# Mutating a nanobody against an Actinomycetota rhodanese domain

A phenylalanine supplies the only aromatic ring in this largely helical site, on a rhodanese domain-containing protein from Actinomycetota. The binder is a nanobody, numbered sequentially. All structures and binding effects here come from calculation rather than experiment.

Target: MALGINNSPSIEPEQLEKLIQDGFKLIDVREQDEWNAGHHKSAEHIPMGMITDNMNKFKDSEKYIFVCRSGARSGRVTNFIASQDIESYNLSGGMKELQNFTEKIFNSEGNPGQII

Starting nanobody: EVQLVESGGGLVQPGGSLRLSCAASGVTSGNYAMGWFRQAPGKGREFVATHLIYNGRERTNYADSVKGRFTISRDNAGNSVYLQMNSLRAEDTAVYYCLFLELEGRGGGIDDPYWGQGTQVTVSS

The two are predicted to dock like this:
């Protein structure tokens, strides 16, 4: 079966800041090197491969936005978490698009970051 | 291909106990997670417990709703996991599904999960 990436629940990058203010939790599922190079200031890092090891962190009383580089990995994570009746959305276009809509991209040293 | 067979479900009174078993066949990696999710009618699959083995290290994780009442374990010789469920409550009524994820590669198996057929647990007076 083809992956349903285009069918995952999603939000657009320009919506992100308001949704964070409304209490949504931003989860970055990229690898450590991608995270270290540049990530959103408000994000928590849980690489895609560690989602299952962190299942106890996802609460059905919370709302999540998952992000990766382009949206593909995070779409798969979104589908997996949303199937558990946990409100979850994929960030459309990933960090690549998000970087054009925010000044809040920092590397792990706290300096301006790059999306790799 | 990994195949999973669950067993041990049934009807039990509140406060009772059940032990679920899941046997995996076709496993080719020593790095994997096995665990249990459950699904009540009209709801999504809720996380219950996982047992992860990665490079010889083992970790367990539990949903808050079952901590202290449920224990996940595995046998030493095989690829089987067990869920000991004590102090059962009506809220625990669900079909319990075994999950298997290969922890090779970057995706952690979540885009290709293996699910068992499910075993019914009913907690009722």

The nanobody begins as the running best, with Arg59 pairing with the target's Asp53 and Ile110 resting against its Met48, Ile51, Val77 and Phe80. Each round mutates the running best and is compared with it.

## Round 1: p.Gly108Ile

What does a branched side chain do here in CDR3?

Prediction: A large loss. Glycine only grazes the target's Gly49 and Thr52, while the isoleucine variant has no reliable pose. The loop may need glycine's small size or flexibility.

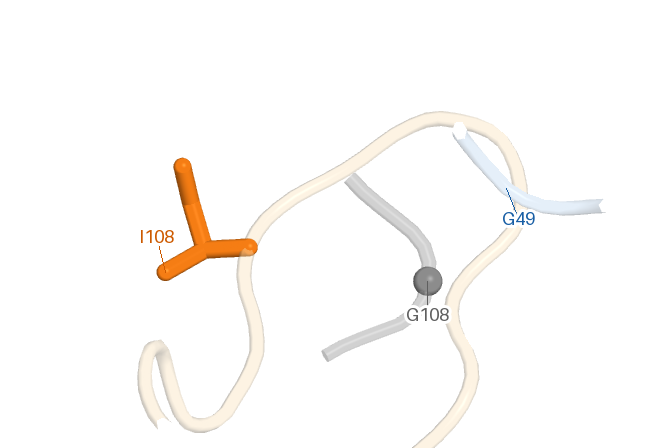
The p.Gly108Ile variant is overlaid on the earlier pose near Gly49, with the old side chain gray, the new one orange and target residues blue. Each close-up shows one of several predicted models, with close polar atoms joined by dashes; the text counts only contacts that most of the models share.

## Round 2: p.Leu52Glu

How does an acid fare in CDR2?

Prediction: The effect is strongly negative. Leucine lies against the target's Asp53; with glutamate, the nanobody cannot be placed confidently. Repulsion between the acids may contribute in this background.

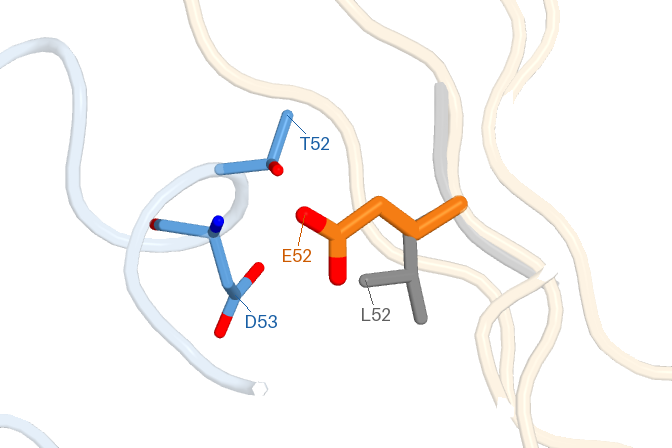
The p.Leu52Glu variant is overlaid on the earlier pose beside Thr52 and Asp53.

## Round 3: p.Asp111Arg

What follows from reversing this CDR3 charge?

Prediction: Binding is predicted to improve, and this becomes the running best. Aspartate touches the target's Met48 and forms a salt bridge with Arg76, whereas arginine puts like charges together, so local contacts do not explain the gain. The pose shifts, bringing the nanobody's Phe37 against Met55 and its Tyr62 backbone into a hydrogen bond with Asn56.

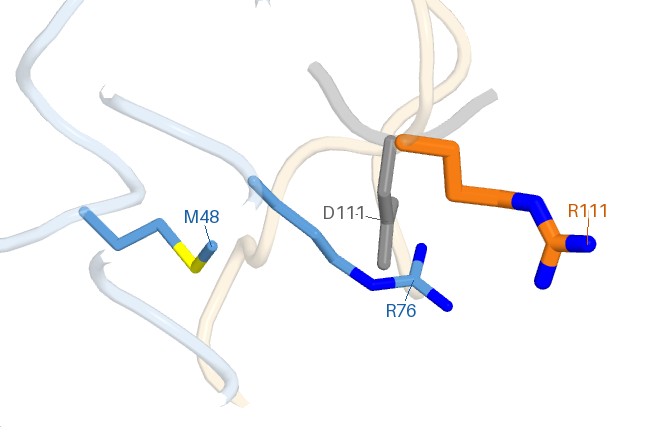
The p.Asp111Arg mutation is shown with Met48 and Arg76.

## Round 4: p.Leu101Tyr

How does an aromatic ring compare with this CDR3 leucine?

Prediction: The variant is expected to be a weaker binder. Tyrosine keeps leucine's contact with the target's Phe80 and hydrogen-bonds to that residue's backbone, but in a different pose. The earlier arrangement may accommodate leucine more easily.

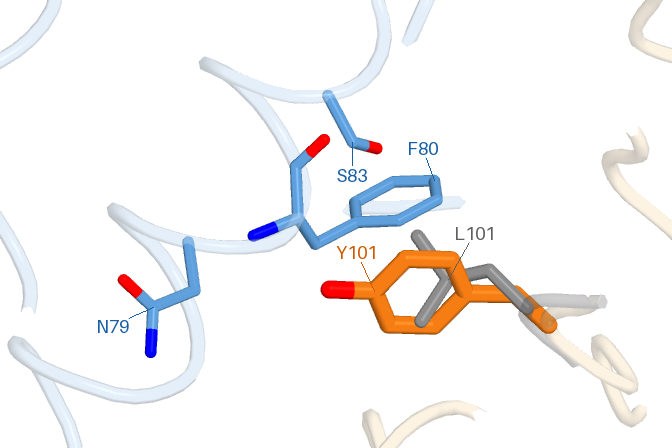
The p.Leu101Tyr mutation is shown with Asn79, Phe80 and Ser83, the old binder overlaid on the new pose.

## Round 5: p.Arg59Lys + p.Pro113Arg

What do these basic replacements in CDR2 and CDR3 do?

Prediction: A large loss. Arg59 originally pairs with the target's Asp53 and Pro113 leans on Phe80, but the variant has no dependable pose. Lysine's shorter reach or a charge beside the ring could be responsible; neither is tested alone.

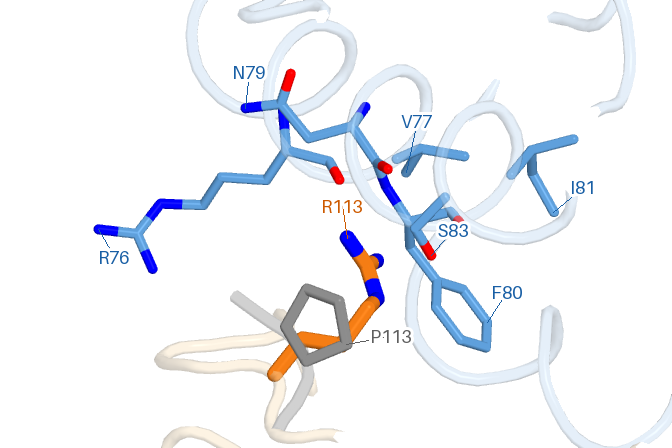
The p.Pro113Arg mutation is overlaid on the earlier pose near Arg76, Asn79, Phe80 and Ser83.

## Round 6: p.Leu101Glu

What if CDR3 position 101 carries an acid?

Prediction: This is predicted to impair binding severely. Leucine's contact with the target's Phe80 disappears, and glutamate meets Met1 and Ala2 in a different pose. Together with the tyrosine result, this suggests a preference for a moderately sized nonpolar side chain.

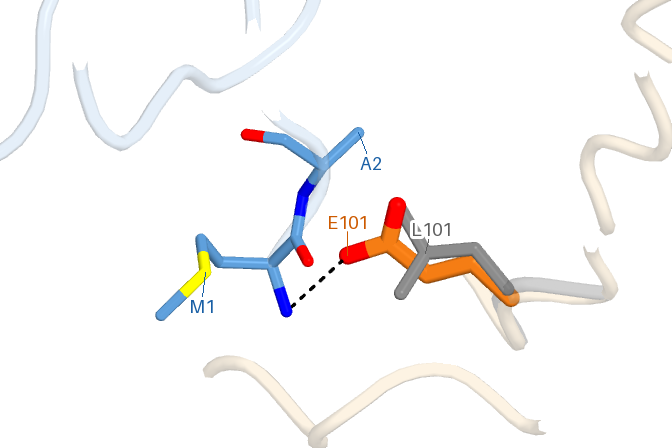
The p.Leu101Glu mutation is shown with Met1 and Ala2, the old binder overlaid on the new pose.

## Round 7: p.Leu52Lys

How does a base fare at CDR2 position 52?

Prediction: A large gain, making this the running best. Leucine by now only skims the target's Thr52 and Asp53. Lysine hydrogen-bonds to the first and forms a salt bridge with the second, plausibly because its long, positively charged side chain complements both. The nanobody's Trp115 also gains contact with Ser83.

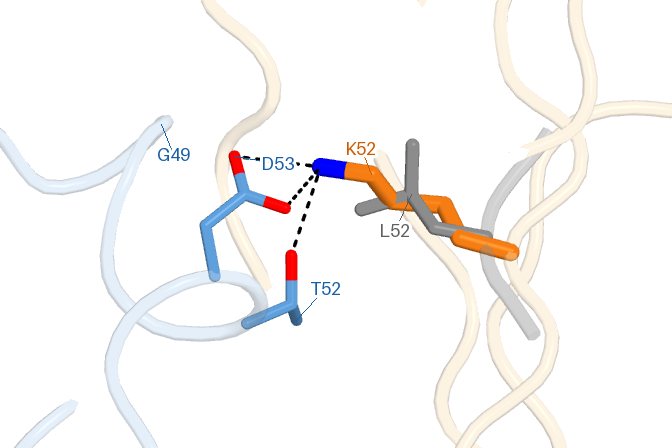
The p.Leu52Lys mutation is shown with Gly49, Thr52 and Asp53.

## Round 8: p.Glu104Arg

What happens when this CDR3 glutamate turns positive?

Prediction: A much weaker binder is expected. Glutamate forms a salt bridge with the target's Arg76, while arginine finds no lasting partner. Losing that pair probably matters, and new hydrogen bonds elsewhere do not compensate.

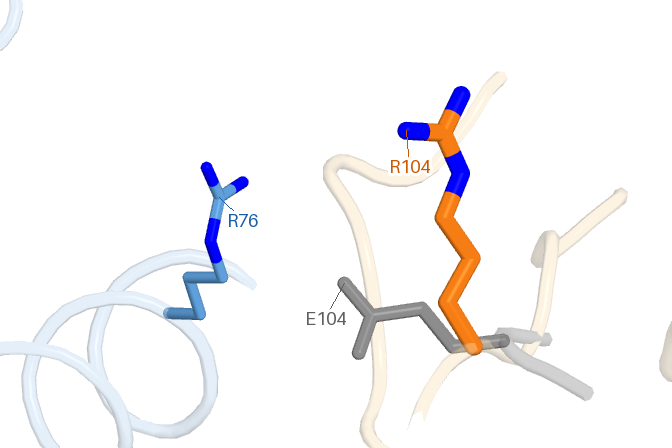
The p.Glu104Arg mutation is shown with Arg76.

## Round 9: p.Asp112Thr

What does neutralizing this CDR3 aspartate do?

Prediction: Essentially no change, so the running best stays. Aspartate only brushes the target's N-terminal segment and Asn79, and threonine makes no persistent contact. The charge seems dispensable.

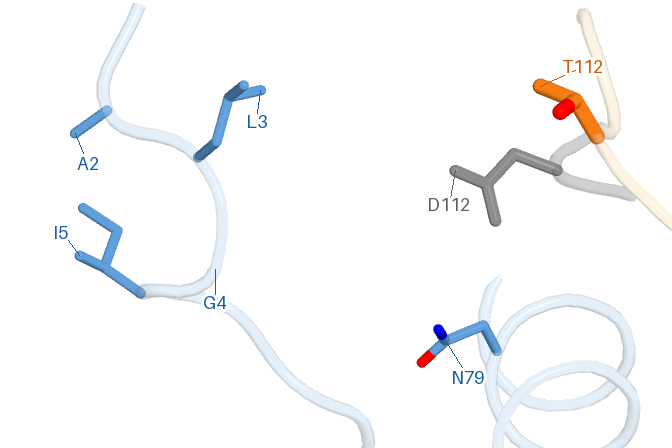
The p.Asp112Thr mutation is shown with Leu3, Gly4, Ile5 and Asn79.

## Round 10: p.Lys52Glu + p.Ile110Phe

How does a CDR2 charge reversal combine with a CDR3 ring?

Prediction: The effect is about neutral, and neither mutation is kept. Glutamate preserves the hydrogen bond to the target's Thr52 but replaces the Asp53 salt bridge with like charges. Phenylalanine retains isoleucine's contacts with Met48, Val77 and Phe80, trading Arg76 for Ile51. Better packing might offset repulsion, or the acid may cost less in this background than in round 2.

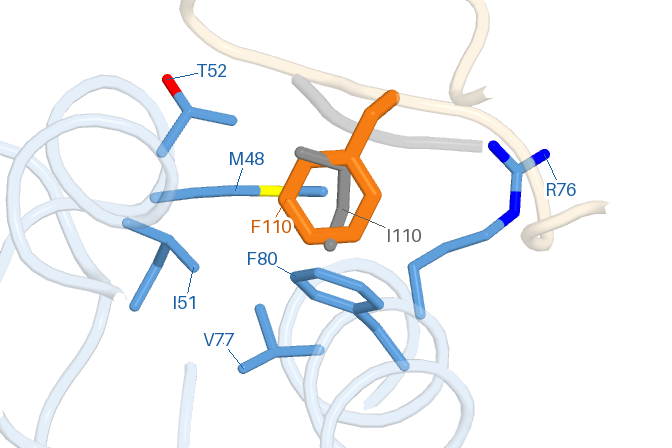
The p.Ile110Phe mutation is shown with Met48, Ile51, Val77 and Phe80.

## Round 11: p.Arg59Tyr + p.Leu103Thr

What do hydroxyl-bearing replacements in CDR2 and CDR3 do?

Prediction: The effect is strongly negative. Tyrosine scarcely reaches the target's Asp53, forfeiting arginine's salt bridge, while position 103 exchanges a faint contact with Thr52 for one with Gly49. Framework hydrogen bonds to Asp60, Gln84 and Asp85 also vanish. The lost bridge is a plausible cause, though not isolated.

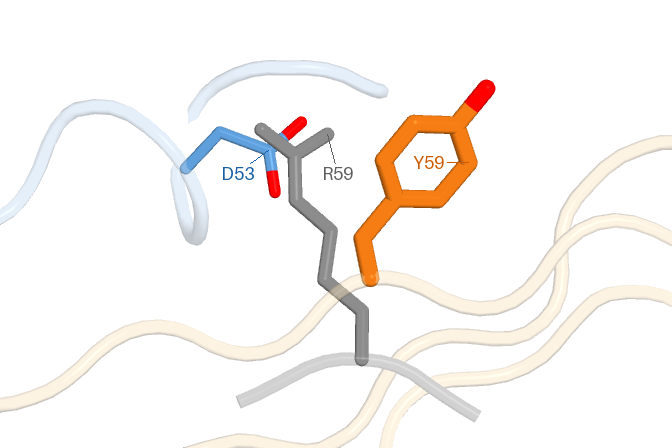
The p.Arg59Tyr mutation is shown with Asp53.

## Round 12: p.Gly109Leu

What does bulk do at this CDR3 glycine?

Prediction: A loss. Glycine hardly meets the target's Met48, whereas leucine presses against Met48 and Arg76. The neighboring Ile110 gains Ile51 but loses Arg76 and Val77, suggesting that leucine displaces existing packing.

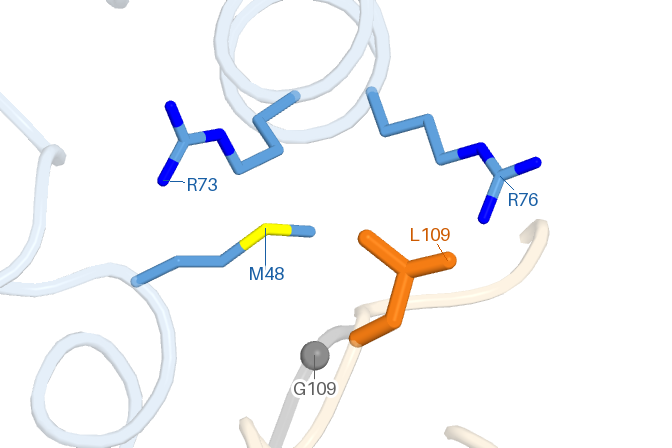
The p.Gly109Leu mutation is shown with Met48, Arg73 and Arg76.

## Round 13: p.Leu99Met

How does an unbranched side chain compare with leucine at the base of CDR3?

Prediction: Binding is predicted to be greatly impaired. Leucine sits against the target's Phe80, which methionine only grazes, and framework contacts with Met55, Asp60 and Asp85 are lost. Leucine's branched shape may help seat the whole interface.

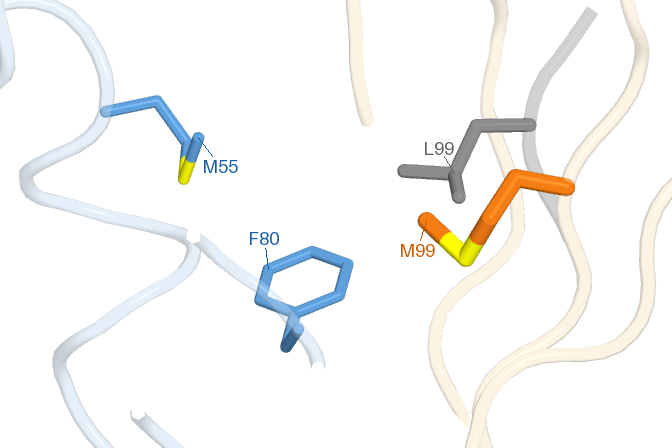
The p.Leu99Met mutation is shown with Met55 and Phe80.

## Round 14: p.Ala33Leu + p.Pro113Phe

What do larger nonpolar residues in CDR1 and CDR3 do?

Prediction: A stronger binder is expected, and it becomes the running best. Alanine just reaches the target's Thr52, while leucine covers Thr52 and Met55. Phenylalanine extends proline's Phe80 contact to Asn79 and Ser83. Broader packing probably outweighs Ile110's lost contacts with Met48 and Arg76, although neither mutation can be credited alone.

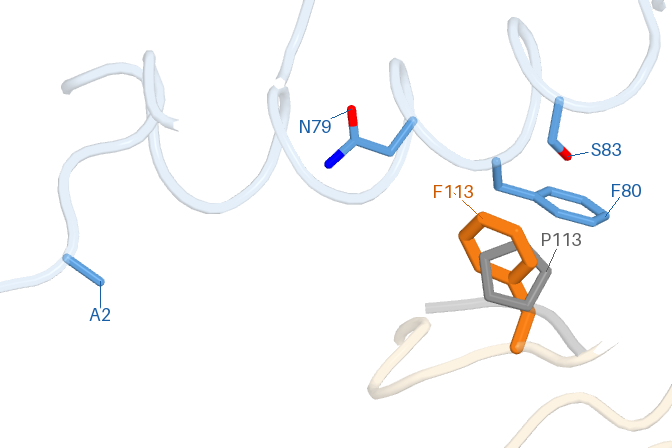
The p.Pro113Phe mutation is shown with Asn79, Phe80 and Ser83.

## Round 15: p.Gly105Pro

What does stiffening CDR3 here do?

Prediction: No appreciable change, so glycine stays. Neither residue consistently touches the target, and the loop apparently tolerates proline's constraint.

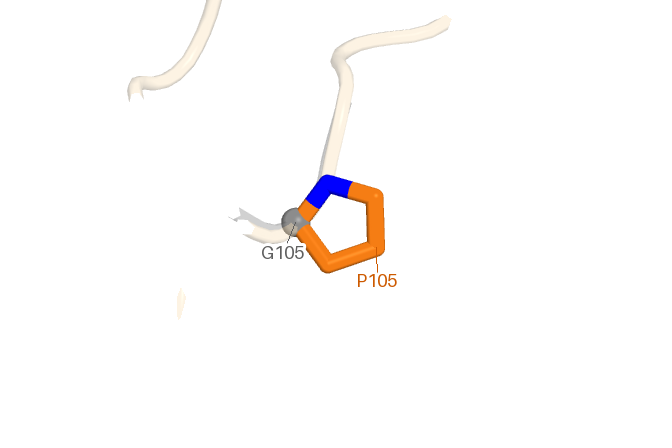
The p.Gly105Pro mutation is shown with no target residue near enough to draw.

## The final design

The overall best carries p.Ala33Leu + p.Leu52Lys + p.Asp111Arg + p.Pro113Phe. It has a confidently modelled interface and is expected to be a much stronger binder than the starting nanobody.

Final nanobody: EVQLVESGGGLVQPGGSLRLSCAASGVTSGNYLMGWFRQAPGKGREFVATHKIYNGRERTNYADSVKGRFTISRDNAGNSVYLQMNSLRAEDTAVYYCLFLELEGRGGGIRDFYWGQGTQVTVSS

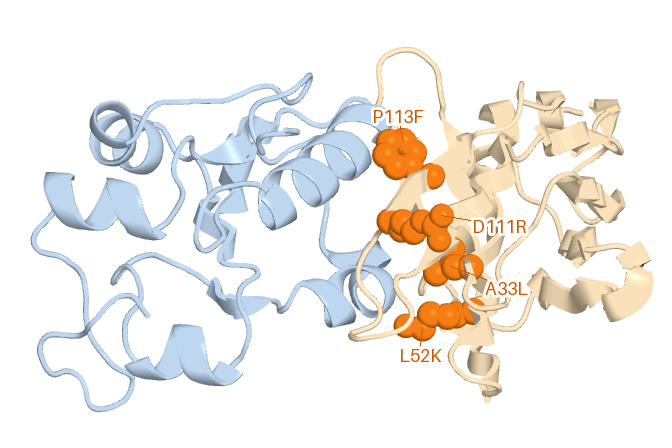
The final complex shows the target pale blue, the binder pale orange and the mutated side chains as orange spheres.

## What this target wants

The predictions favor nonpolar side chains around the target's Phe80: leucines at nanobody positions 99 and 101, supported by Ile110, Phe113 and Trp115. The target's Met55 is covered by Leu33, Phe37 and Phe47, while framework hydrogen bonds reach Asp60, Gln84 and Asp85.

At the target's Thr52 and Asp53, they favor long basic residues, Lys52 and Arg59, although the evidence for Arg59 comes from paired mutations. Near Arg76 they favor keeping Glu104, yet prefer arginine to aspartate at 111, so charge matching alone is an incomplete guide.

They argue against bulk at Gly108 and Gly109, methionine at 99, tyrosine or glutamate at 101, arginine at 104, and introducing glutamate alone at 52.